Researcher: The target's very first residue, a methionine, lies within the binding site, which is made mostly of loops. The protein is a tautomerase family member from Ramlibacter, possibly a single domain of it, and the binder is a nanobody.

Target sequence: MPYVRIELPPVVSKEAAHRIGDAVHEAMVETIAVPPDDKFQLITQHPAGAIVCTPEYLGVKHTERALFIQIFLAPGRTLQQKRALYAMVARDVARAADVSPSDVLISLVETLRENWSFGDGIAHYTL

Starting nanobody: EVQLVESGGGLVQAGGSLRLSCVASGINIRNEEMAWYRQPPGNERDWVATIFLDSKRYADSVKGRFTVSRDNAKNTLYLQMNSLEPEDTATYYCWDDWNNIWGQGTLVTVSS

Numbering runs sequentially along each chain, with no antibody scheme. How do the two meet?

Modeller: The nanobody's CDR1 and CDR2 lie against the target's C-terminal tail, while its framework touches target A33, P35 and P36. In CDR3, W98 sits among target residues including P75, L112, W116 and Y125. These structures come from a model, and every effect on binding is computed from them, not measured.

Researcher: Each candidate is made from the best design so far and compared with it. What does N100R in CDR3 do?

Modeller: It is expected to hurt badly. N100 rests against target G76 and R77, and hydrogen bonds to the G76 backbone and to Q81. With arginine, the model cannot place the nanobody reliably. A long, positive side chain probably suits neither that close fit nor the neighbouring target arginine.

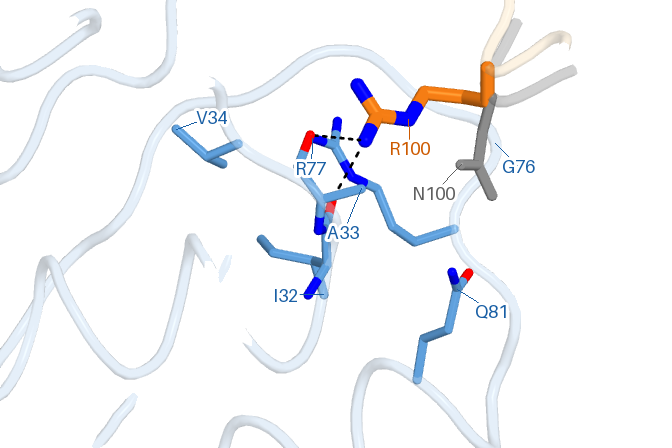
N100R near target G76, R77 and Q81, with the old side chain gray, the new one orange and target residues blue. Each close-up shows one of several predicted models, with close polar atoms joined by dashes; a bond that most other predictions lack is treated as absent in the text.

Researcher: And T50W/D97Q, in CDR2 and CDR3?

Modeller: That candidate is predicted to bind much more weakly, and its position is uncertain. T50 only grazes target P35, whereas D97 touches target M1 and holds R77 through a salt bridge and a backbone hydrogen bond. Glutamine gives up the charge and tryptophan adds bulk, so either could be responsible.

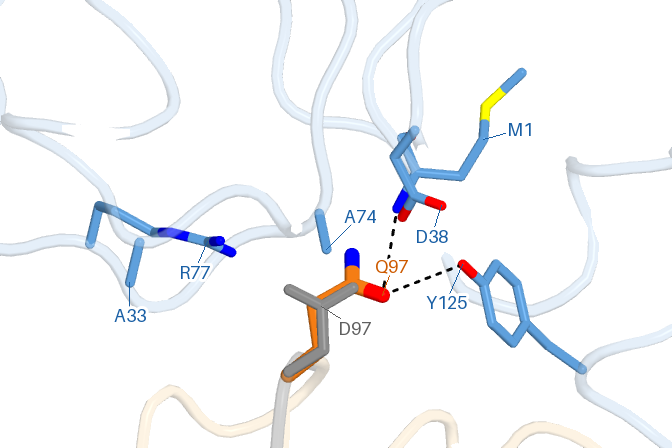
D97Q beside target M1, D38 and R77.

Researcher: E33 in CDR1 sits near target D38, which is also negative. What about E33G?

Modeller: It is expected to hurt a great deal, leaving no dependable binding mode. The contacts don't explain this, since removing a repulsion looks favorable. Glycine may make the loop too flexible.

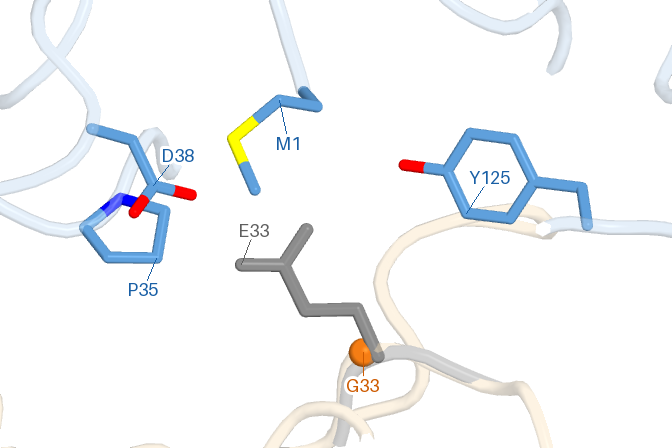
E33G with target M1, P35, D38 and Y125.

Researcher: How does L53I in CDR2 fare?

Modeller: Predicted binding is essentially unchanged. Isoleucine lies against target H124 and L127 just as leucine does, so this spot seems to tolerate different branching. L53 stays.

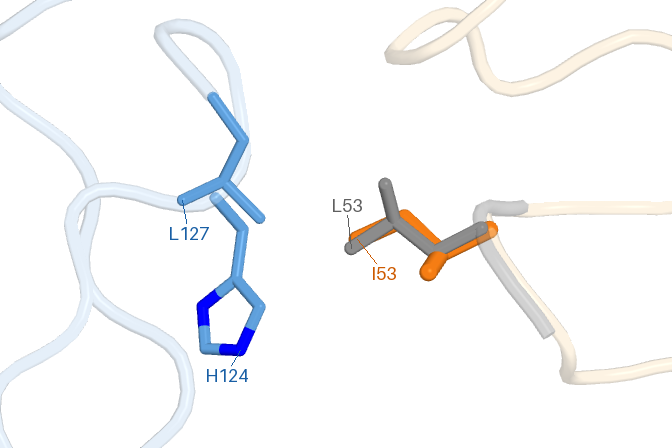
L53I next to target H124 and L127.

Researcher: What about N28D in CDR1?

Modeller: No real difference is expected. Neither side chain makes a lasting contact with the target, so the added charge has no evident partner. The edit is not kept.

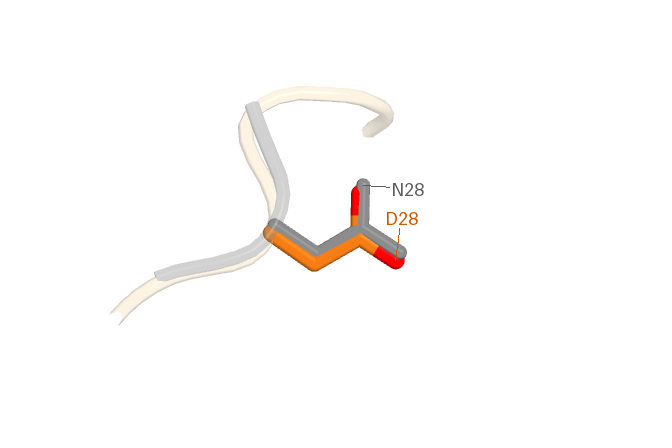
N28D, with no target residue close enough to draw.

Researcher: What happens with R57G/D97R, in CDR2 and CDR3?

Modeller: Much weaker binding is predicted, with no trustworthy placement. R57 lies against target D37 and forms a salt bridge with D38, and glycine removes that side chain. D97R puts a positive charge where target R77 had a negative partner. Both are plausible causes.

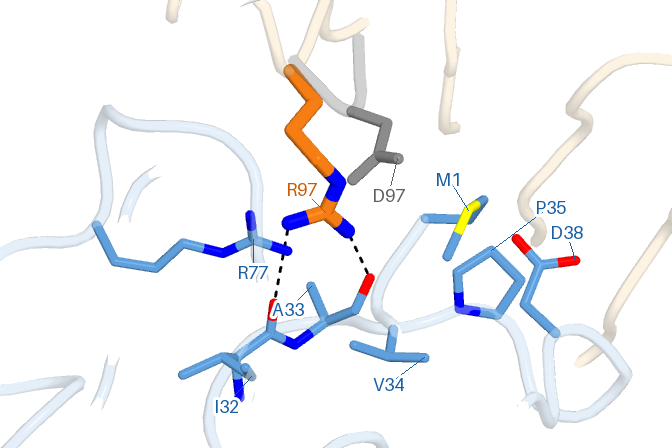
D97R among target M1, P35, D38 and R77.

Researcher: And N99R in CDR3?

Modeller: It is expected to hurt. N99 only brushes target G76 and R113, and arginine brings its positive charge close to R113. The nanobody's N31 gains a backbone hydrogen bond to R113, but the repulsion apparently outweighs it.

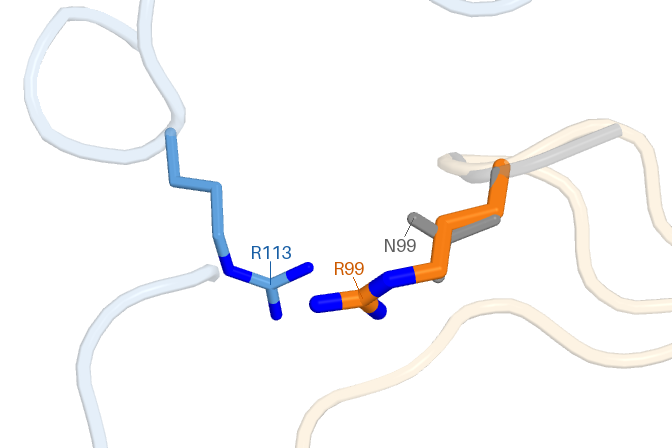
N99R near target R113.

Researcher: How about E32R/F52M, in CDR1 and CDR2?

Modeller: The pair is predicted to bind far more weakly, and the model settles on no clear complex. E32 forms a salt bridge with target R113, which charge reversal would turn into repulsion. F52 nestles against target F118, H124 and Y125, and methionine lacks its flat ring. This candidate cannot separate the two effects.

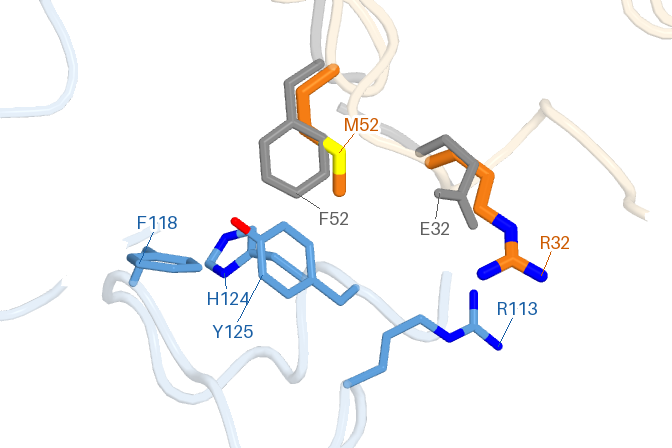
F52M and E32R with target R113, F118, H124 and Y125.

Researcher: What does N31I/L53Q do in those same loops?

Modeller: It is expected to hurt. N31 touches target Y125 and L127 and hydrogen bonds to the L127 backbone, while isoleucine keeps only the packing against L127. Q53 gains a hydrogen bond to the target's H124 backbone but loses leucine's packing. Although the nanobody's R30 picks up a bond to the L127 backbone, the tail seems less snugly held overall.

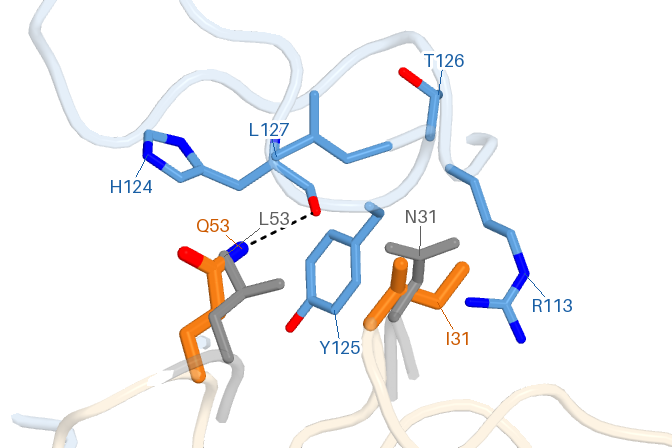
N31I and L53Q along target H124, Y125, T126 and L127.

Researcher: And F52M by itself?

Modeller: Alone, it is predicted to bind much more weakly, with no reliable placement. That suggests a flexible chain cannot stand in for phenylalanine against the rings of target F118, H124 and Y125.

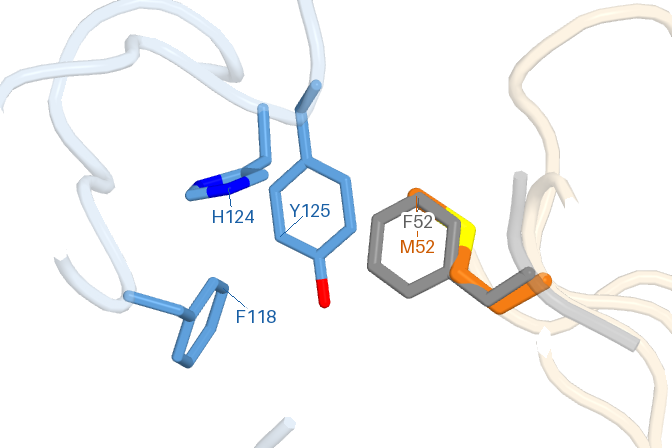
F52M facing target F118, H124 and Y125.

Researcher: What about E32I alone?

Modeller: It is expected to hurt severely, and the binding mode becomes uncertain. Isoleucine cannot form the salt bridge with target R113. It adds no positive charge, so losing the acidic partner may be damaging enough without any repulsion.

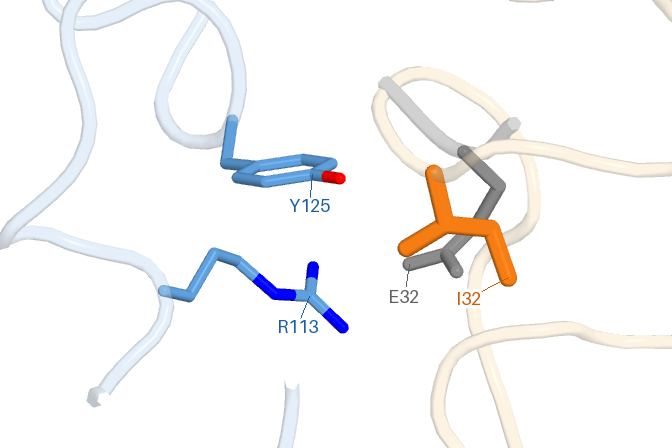
E32I near target R113 and Y125.

Researcher: How does F52Y compare?

Modeller: Far weaker binding is predicted, again without a dependable complex. Tyrosine keeps the ring and adds only a hydroxyl, so being aromatic appears insufficient. The space among target F118, H124 and Y125 may have no room or partner for that polar tip.

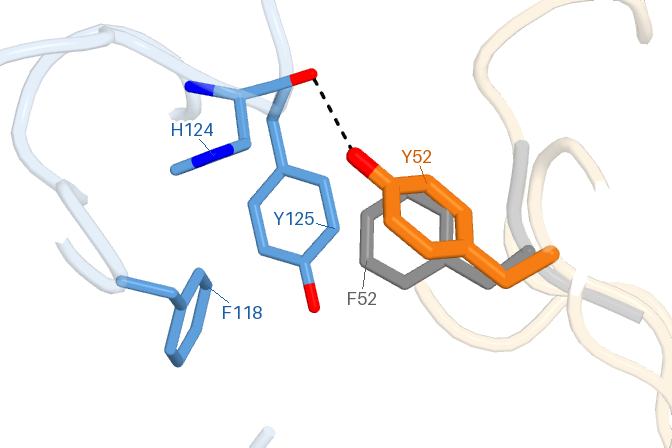
F52Y against target F118, H124 and Y125.

Researcher: What about T50R/F52I, both in CDR2?

Modeller: This candidate is predicted to bind more weakly. R50 presses on target P35 and bridges to D38, while the nanobody's R57 switches from D38 to D37. But I52 touches only Y125 of the three target rings, and the nanobody's L53 loses H124 and L127. The lost packing probably costs more than the new charge pairing returns. The starting nanobody remains the best design so far.

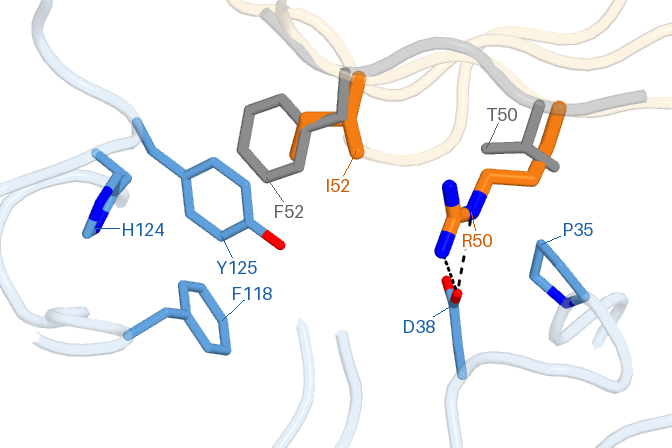
F52I and T50R with target P35, D38, F118, H124 and Y125.

Researcher: And L53H?

Modeller: It is expected to help. Histidine keeps leucine's packing against target H124 and L127 and adds a hydrogen bond to the H124 backbone. Isoleucine offers only the packing and glutamine only the bond, so doing both is the likely advantage. The nanobody's N31 also gains contact with target T126, and its R57 moves its salt bridge from D38 to D37. L53H is carried forward.

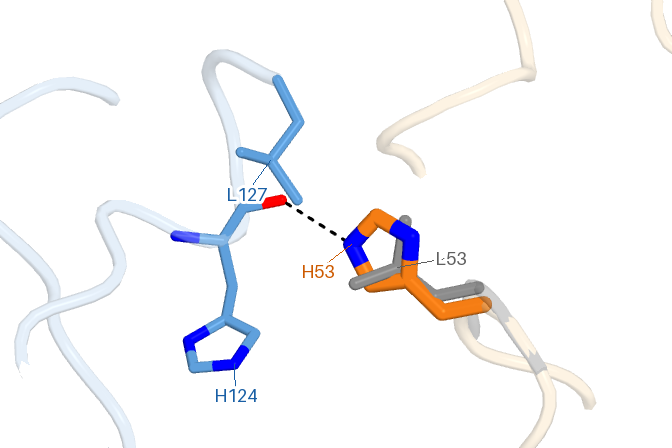
L53H beside target H124 and L127.

Researcher: On that background, what does R57L do?

Modeller: Weaker binding is predicted. Leucine still touches target D37 but cannot form arginine's salt bridge, and a purely hydrophobic group is probably a poor neighbour for that acid. R57 stays.

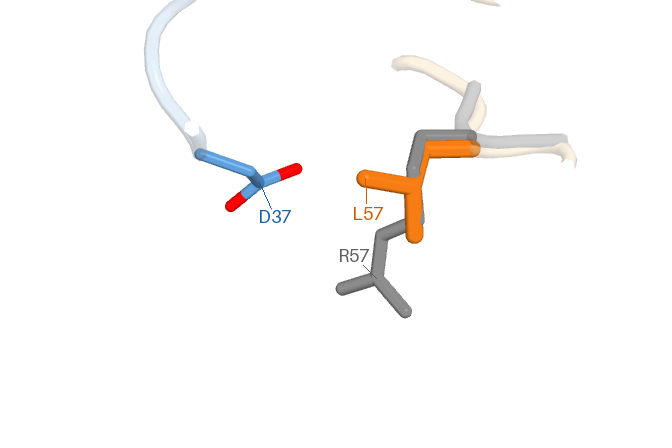
R57L next to target D37.

Researcher: How about R57H/W95Y, in CDR2 and CDR3?

Modeller: The pair is predicted to bind more tightly. H57 remains against target D37 without the salt bridge. W95 rests on target A33 and P35, and tyrosine keeps A33 while trading P35 for a hydrogen bond to R77. The nanobody's T50 and D97 now pack against P35, and its W98 against target M1. The new bond and closer fit may explain the gain, but neither edit can be credited alone. Both join L53H in the best design so far.

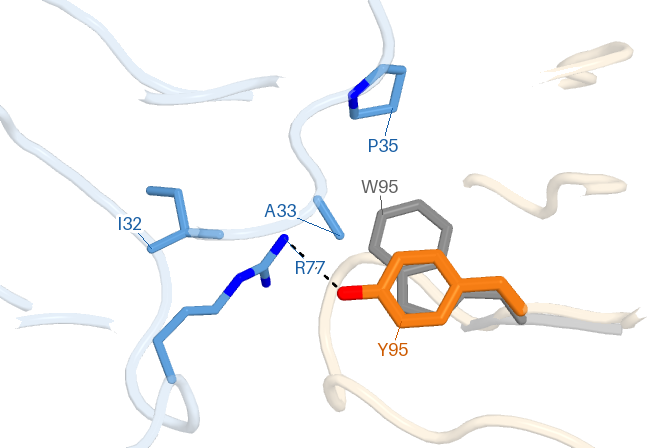
W95Y among target I32, A33, P35 and R77.

Researcher: What happens with E33K/Y95Q?

Modeller: It is expected to hurt greatly, and the model finds no convincing arrangement. Lysine might seem a good match for target D38, but it removes the glutamate that glycine also fails to replace. Glutamine gives up the tyrosine ring that lies on target A33 and holds a hydroxyl toward R77. The loss could come from either edit.

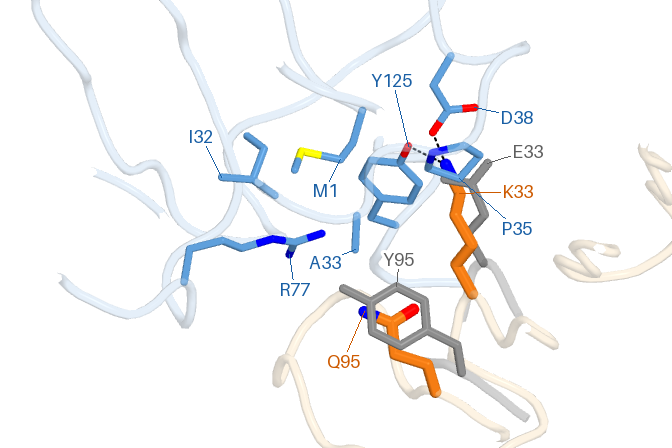
E33K and Y95Q with target A33, P35, D38 and R77.

Researcher: And N99M?

Modeller: Tighter binding is predicted. Methionine, like asparagine, only skims target R113, so the contacts don't account for the gain. It does avoid the positive charge that arginine brings here. N99M is carried forward.

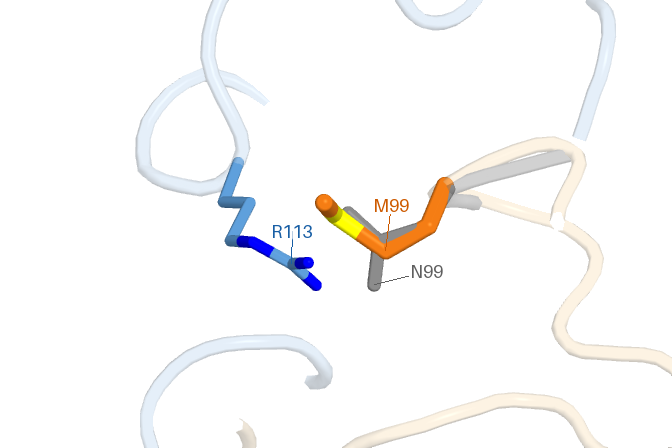
N99M near target R113.

Researcher: What about N31H/D97E?

Modeller: That candidate is predicted to bind much more weakly, with its position left in doubt. N31 lies along target Y125, T126 and L127 and bonds to the L127 backbone, where a bulkier histidine may not fit. Glutamate keeps D97's charge, but its extra length could disturb the pairing with target R77. Neither edit is isolated, and neither is kept.

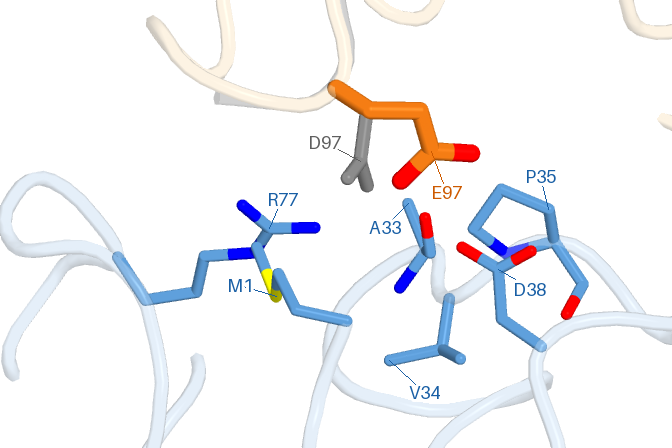
D97E laid onto the earlier design's pose, with target M1, P35, D38 and R77.

Researcher: Which design comes out best overall?

Modeller: The one carrying L53H/R57H/W95Y/N99M. It is predicted to bind much more tightly than the starting nanobody, and its modelled interface is confident.

Final nanobody: EVQLVESGGGLVQAGGSLRLSCVASGINIRNEEMAWYRQPPGNERDWVATIFHDSKHYADSVKGRFTVSRDNAKNTLYLQMNSLEPEDTATYYCYDDWMNIWGQGTLVTVSS

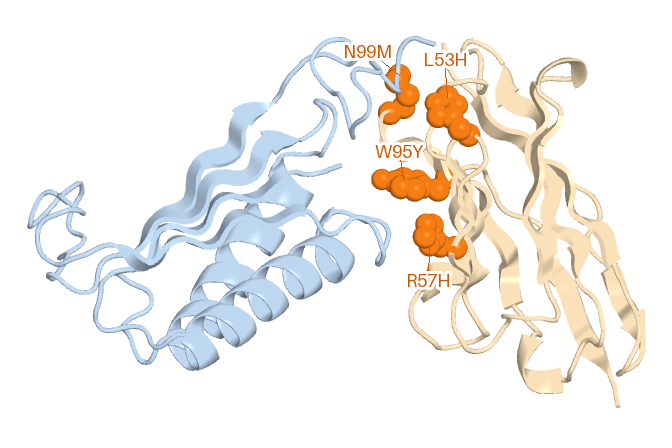
The whole final complex, with the target pale blue, the nanobody pale orange and side chains that differ from the start as orange spheres.

Researcher: So what does this target want from a binder?

Modeller: The predictions favor acidic partners for its arginines: the binder's E32 for target R113 and D97 for target R77, although D97 is only ever changed alongside another position. Around that same R77, they favor a compact asparagine at binder position 100 to bond with target G76 and Q81. The binder's W98 sits among many target residues, but no edit tests it.

Along the target's tail, they favor phenylalanine at binder position 52 and a histidine at 53 that both packs and bonds to the backbone. The binder's N31 serves a similar dual role, though the evidence comes from paired edits. Tyrosine at 95 and histidine at 57 are favored together, and methionine at 99 for reasons that remain unclear.

They argue against arginine at binder positions 99 and 100, near the target's own arginines, against methionine or tyrosine at 52, and against leucine at 57. They also favor keeping the binder's E33 despite its closeness to target D38, since an apparent charge clash is not enough reason to remove a residue.